Fitting a nanobody to a Nostoc DUF1257 protein

The surface this nanobody covers is made of several short helical stretches and the loop that follows one of them, with an aromatic ring and a leucine set among many polar and charged side chains. It belongs to a DUF1257 domain-containing protein from an unclassified Nostoc, and the sequence used here may be just one domain. Every structure and outcome below is a computed prediction, with no affinity measurement behind it.

Target: MSHFSQIAVKFKDQSCLVEALQRLGFYPQIHHKPVNLYGYQGDKREQVAHIVVPRNQISYDSNDLGFYWNGFEYECLISEFDQRWGQAARDKGLGSQFVPKLQEQY

Starting nanobody: QVQLVESGGGLVQPGGSLRLSCAASGITFSKYAAGWYRQAPGKQRELVARSLTDGSTFYADSVKGRFTISRDNDKSTVYLQMNSLKPEDTAVYYCNIASYDYDTGEFFESWGQGTQVTVSS

Numbering runs sequentially along each chain and follows no antibody scheme. In the starting model, the binder's CDR2 faces target residues Q22 to Y27, while CDR3 lies over the target's Y27, Q29, N56 and Q57 and reaches K92. The framework joins in, with binder Q44, R45, E46 and L47 meeting target R90, D91, K101 and L24, respectively. Each trial mutates the best design so far, called the parent, and is compared with it.

The first trial, Y102V/F107N/E109W in CDR3, ranks lower than the starting design. In the parent, Y102 and F107 both rest against target Y27, F107 also meets N56 and Q57, and E109 forms a salt bridge with K92. The variant has no reliable placement on the target. Giving up those rings and the charge pair could explain this, but the mutations cannot be judged separately.

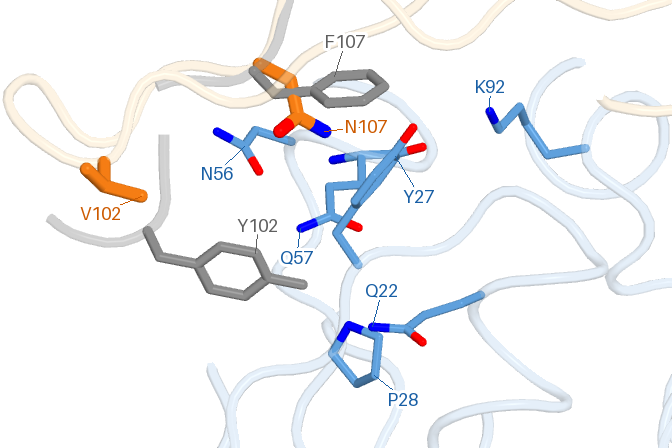
F107N and Y102V, overlaid on the parent's pose near target Y27, N56 and Q57, with old side chains in gray, new ones in orange and target residues in blue. Throughout, dashed lines are the polar contacts of just the one model drawn; the text counts only contacts that most of the models share.

A98Y, also in CDR3, is computed to be unfavorable. The small alanine only grazes target Y27, and with tyrosine there the binding mode becomes uncertain. Possibly there is too little room for a ring so close to the target's own.

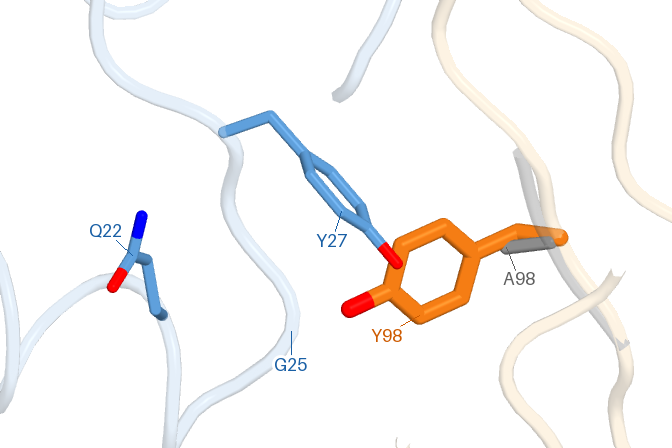
A98Y, overlaid on the parent's pose beside target Q22, G25 and Y27.

L52Q in CDR2 ranks higher and becomes the new parent. The leucine has no lasting contact with the target, whereas glutamine brushes Q22 and Y27. Elsewhere, binder R45 gains a salt bridge with target D91, and E109 settles against K92. An amide may suit this polar edge better than a hydrocarbon, though such light contact explains little by itself.

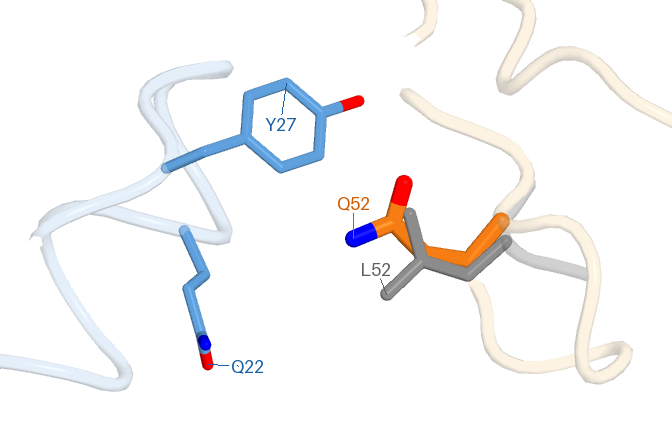
L52Q with target Q22 and Y27.

F58E/Y100N/Y102F is predicted to be severely damaging. The parent's F58 lies against target R23, Y100 touches Y27 and Q57 while hydrogen bonding to Q29, and Y102 leans on Y27. The variant yields no trustworthy complex. It strips aromatic surface from both CDR2 and CDR3, a plausible cause that cannot be pinned on one position.

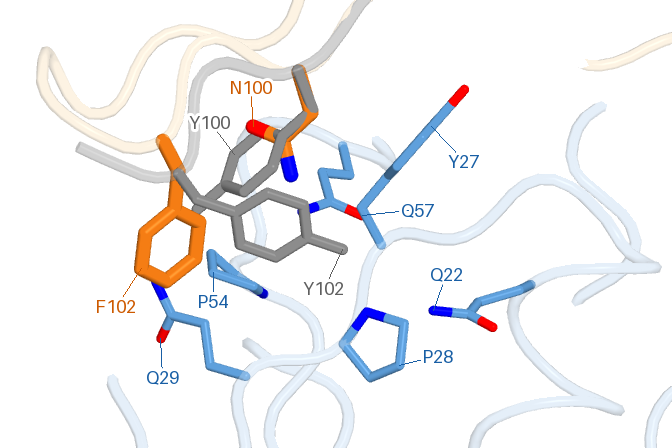
Y100N and Y102F, overlaid on the parent's pose near target Y27, Q29 and Q57.

F58Y in CDR2 is computed to be favorable and is carried forward. Phenylalanine meets target R23 alone, while tyrosine also reaches L24 and Q105. The ring is preserved, and its new hydroxyl probably makes a better neighbor for the polar Q105.

The rest of the interface adjusts too. Binder Q44 gains a hydrogen bond to target R90, Y102 gains one to Q22, and R45 trades its salt bridge with D91 for a backbone hydrogen bond. The salt bridge from binder E46 to K101 disappears, as does the contact of Y100 with Q57.

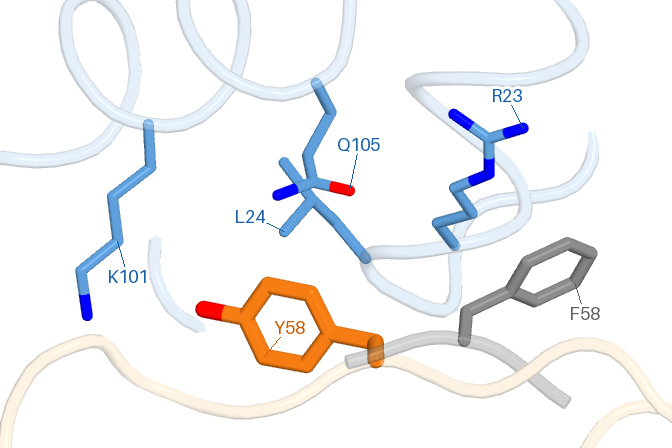
F58Y among target R23, L24, K101 and Q105.

With Y58K/Y102W/E109T, the design ranks far lower. These mutations replace the ring on target R23, L24 and Q105, the hydrogen bond donor to Q22, and the acid paired with K92. No dependable pose emerges. Lysine beside the positively charged R23 looks like a poor match, but either of the other changes may matter as much.

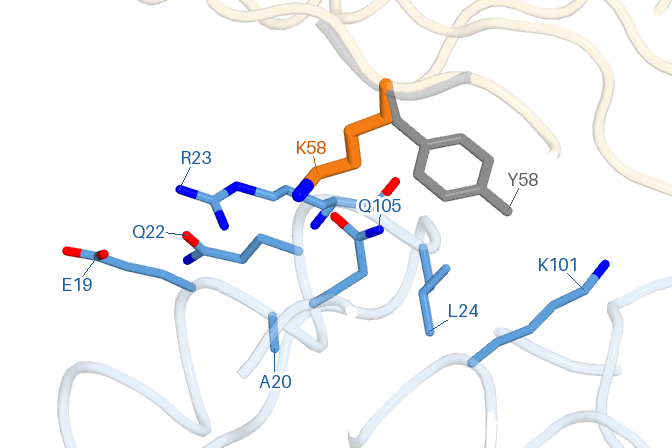
Y58K, overlaid on the parent's pose near target R23, L24 and Q105.

D54T/S56D/G105N is predicted to be advantageous, and all three mutations enter the parent. In CDR2, S56 has no steady partner, but the aspartate replacing it forms a salt bridge with target R23. Binder position 54 stays out of regular contact, and position 105 in CDR3 skims target Q29 before and after. Hydrogen bonds also appear from binder Q44 to D91 and from R50 to the backbone of Q22. The new charge pair is the most visible explanation, although no variant tests it alone.

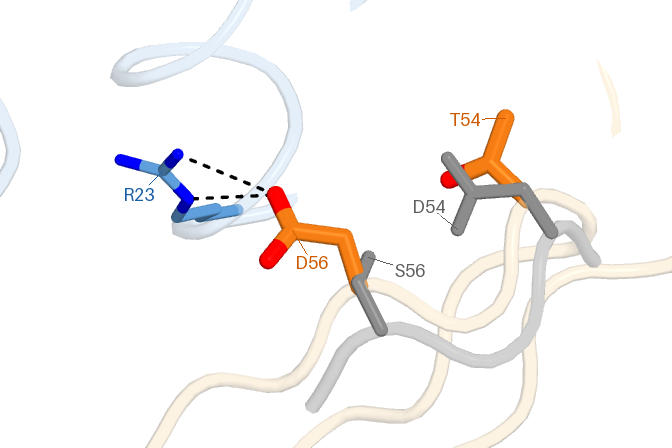
S56D and D54T with target R23.

Y58D ranks lower. The tyrosine's spread across target R23, L24 and Q105 shrinks to a glancing touch on Q22, and the binder shifts. Its Q44 and R45 lose their hydrogen bonds to target R90 and D91. New contacts form, from binder Q44 to G95, E46 to K101 and L47 to R23, but evidently do not compensate. Even beside an arginine, this position seems to need a broad ring more than a negative charge.

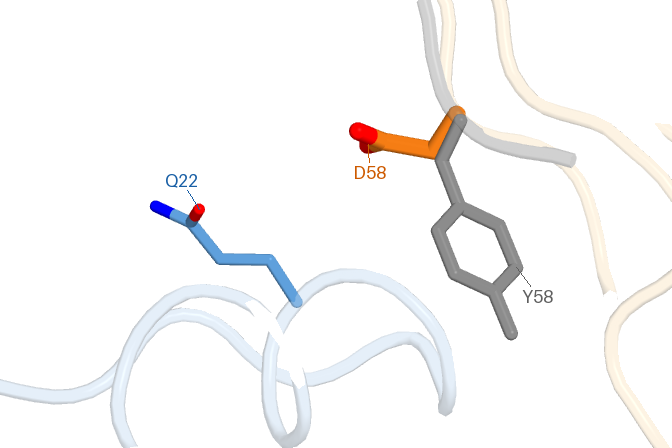
Y58D near target Q22, with the parent laid onto the new pose.

D56R/Y58F/E109N is computed to be strongly unfavorable. It removes the acids that pair with target R23 and K92 and undoes the earlier gain at binder position 58. The variant cannot be placed with confidence. Arginine facing R23 could turn attraction into repulsion, though the trial does not isolate that effect.

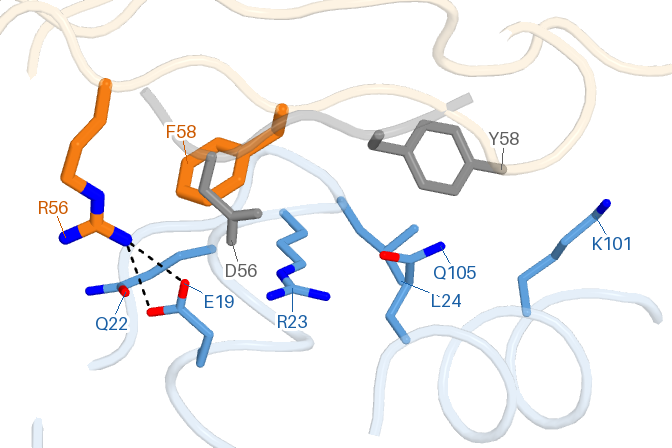
Y58F and D56R near target R23, L24 and Q105.

R50K/T57E/N105H also falls far below the parent. Binder R50, in CDR2, normally hydrogen bonds to target Y27 and the backbone of Q22 while lying across G25. T57 and N105 make only faint contact with R23 and Q29, respectively. The variant's position on the target is unresolved. Lysine keeps the charge but lacks arginine's flat, branched array of donors, which makes it a suspect without clearing the other two.

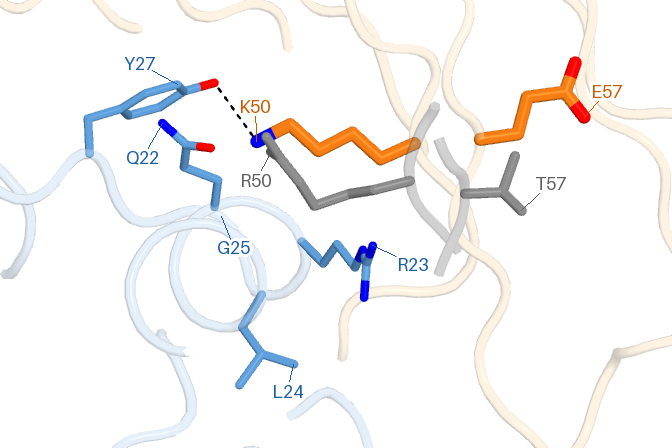
R50K and T57E near target Q22, R23, G25 and Y27.

Q52W is predicted to be highly damaging. The parent's glutamine now sits against target Q22, and tryptophan keeps that contact while adding Y27. Binder N105 and F107 also pick up contacts with N56. However, R50 loses its hydrogen bond to the Q22 backbone, and Q44 loses its bonds to R90 and D91. The bulky ring may unseat the binder enough to cost more in polar contacts than it earns in packing.

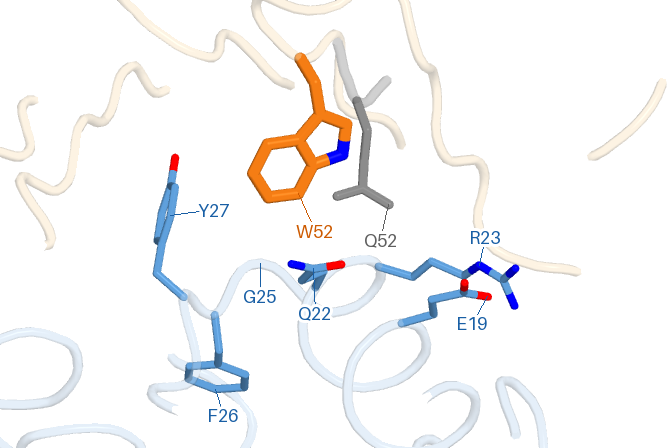
Q52W beside target Q22, R23 and Y27.

Q52D ranks lower as well. The shorter, charged aspartate lets go of target Q22, and binder Q44 and R45 lose their hydrogen bonds to R90 and D91. Binder E46 regains K101, Y100 regains Q57 and Y102 regains Y27, without rescuing the design. Set against leucine, tryptophan and aspartate, glutamine appears to offer the best mix of reach, modest size and neutral polarity.

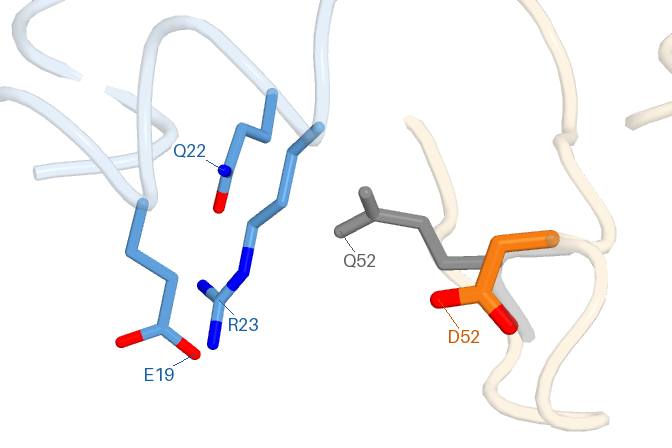
Q52D near target E19, Q22 and R23.

For R50E, the computed effect is strongly unfavorable. Glutamate cannot donate hydrogen bonds as arginine does to target Y27 and the Q22 backbone, and the model finds no convincing way to dock the variant. A backbone carbonyl needs a donor, so an acid is probably badly suited to this spot.

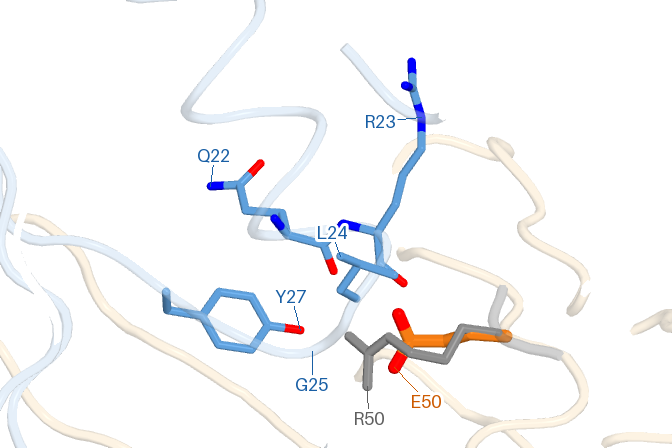
R50E, overlaid on the parent's pose near target Q22, G25 and Y27.

Y58F/N105G/F107E ranks far lower. The first two mutations restore starting residues, one beside target R23, L24 and Q105 and the other near Q29. The third puts a charge where a ring rests on Y27 and Q57. No reliable complex results. F107E is the only residue new to the series, but the reversions may share the cost.

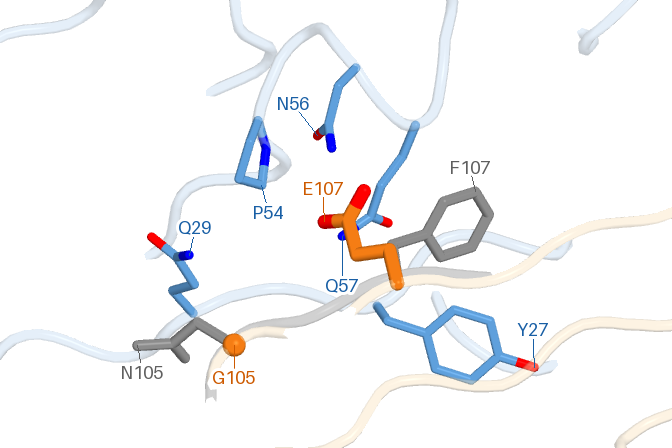
F107E and N105G, overlaid on the parent's pose near target Y27, Q29, N56 and Q57.

Y100V, in CDR3, is predicted to do heavy damage. The tyrosine lies against target Y27 and hydrogen bonds to Q29, and without it the pose becomes uncertain. Valine is hydrophobic, but it is short and has no polar tip, so it probably cannot perform either job.

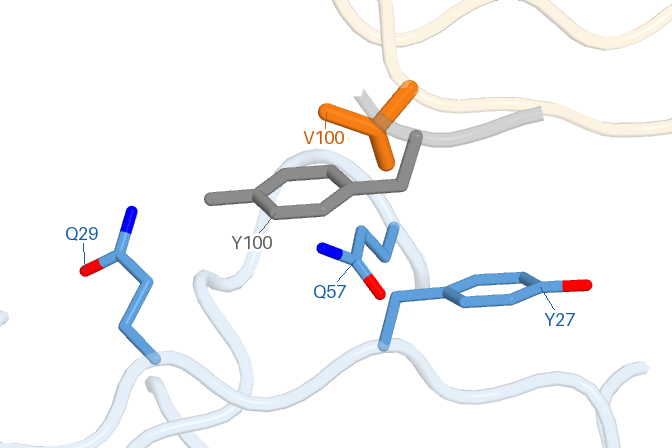
Y100V, overlaid on the parent's pose near target Y27, Q29 and Q57.

F107I is computed to be unfavorable. Isoleucine touches the same target residues as phenylalanine, Y27 and Q57, so the identity of the partners does not explain the drop. A flat ring may simply cover them better than a branched chain.

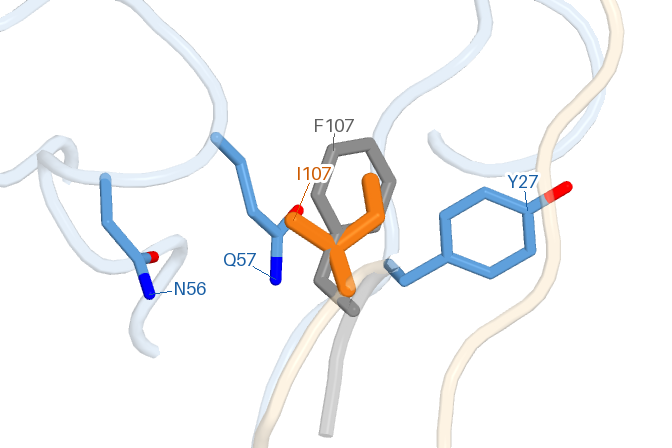
F107I beside target Y27, N56 and Q57.

F107V leaves the design ranked far below the parent. Valine still meets target Q57 but no longer reaches Y27. The order of phenylalanine, then isoleucine, then valine suggests that this CDR3 position needs enough bulk to span both.

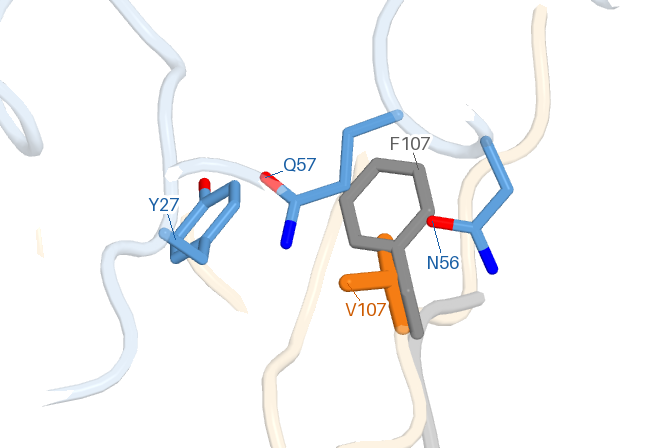
F107V beside target Y27, N56 and Q57.

R50Q is predicted to be very damaging. The arginine's contacts with target Q22, G25 and Y27 vanish, and the binder adopts a different pose, in which glutamine lies against Q29 and hydrogen bonds to the backbone of P28 and I30. Since every variant lacking R50 ranks far lower, the arginine likely helps fix the binder's position on this surface.

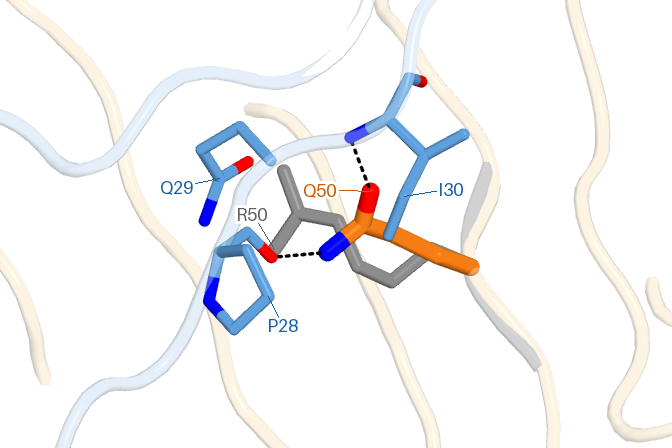
R50Q near target P28, Q29 and I30, with the parent laid onto the new pose.

A98N ranks higher and is kept. Where alanine hardly reaches target Y27, the asparagine residue nestles against it and hydrogen bonds to it, both directly and through a backbone interaction. Nearby, binder Y100 regains Q57, Y102 returns to Y27, and N105 makes a backbone hydrogen bond with N56. The hydrogen bonds from binder R45 to D91 and Y102 to Q22 are lost. Given the result with tyrosine, this position seems to have room for a compact polar group but not a large ring.

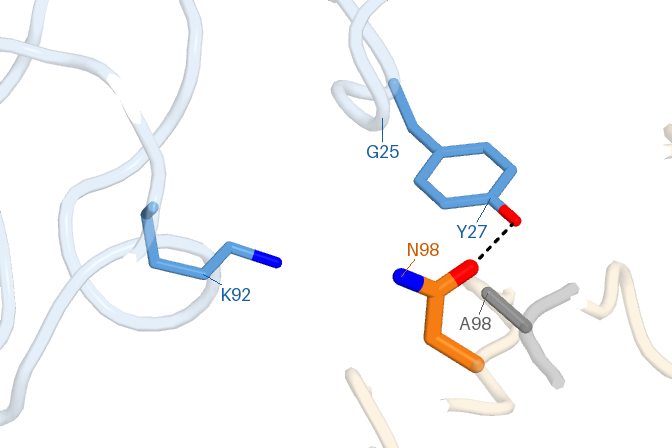
A98N with target G25, Y27 and K92.

That design is the overall best. It carries L52Q/D54T/S56D/F58Y/A98N/G105N, ranks far higher than the start and has a confidently predicted interface.

Final nanobody: QVQLVESGGGLVQPGGSLRLSCAASGITFSKYAAGWYRQAPGKQRELVARSQTTGDTYYADSVKGRFTISRDNDKSTVYLQMNSLKPEDTAVYYCNINSYDYDTNEFFESWGQGTQVTVSS

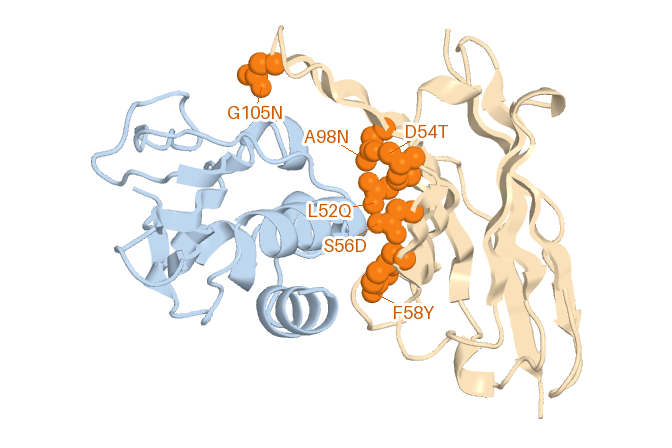
The final complex, with the target in pale blue, the binder in pale orange and side chains that differ from the start as orange spheres.

The predictions favor a binder that surrounds target Y27. That means arginine at binder position 50 to link Y27 with the Q22 backbone, a small amide at 98, tyrosine at 100 to reach Q29, and phenylalanine at 107 to span Y27 and Q57. Y102 also contacts the ring but is never tested alone. Along the neighboring helix, they favor glutamine at 52 against target Q22 and tyrosine at 58 across R23, L24 and Q105. Acids at binder 56 and 109 complement target R23 and K92, though the evidence comes only from combined mutations, and framework Q44, R45 and L47 complete the modelled interface at R90, D91 and L24.

The changes to avoid, by the same predictions, are large rings at 52 or 98, aspartate at 52 or 58, smaller aliphatic residues at 100 or 107, and replacement of R50. On this target, an extra contact appears worthwhile when the side chain fits without disturbing the rest of the pose.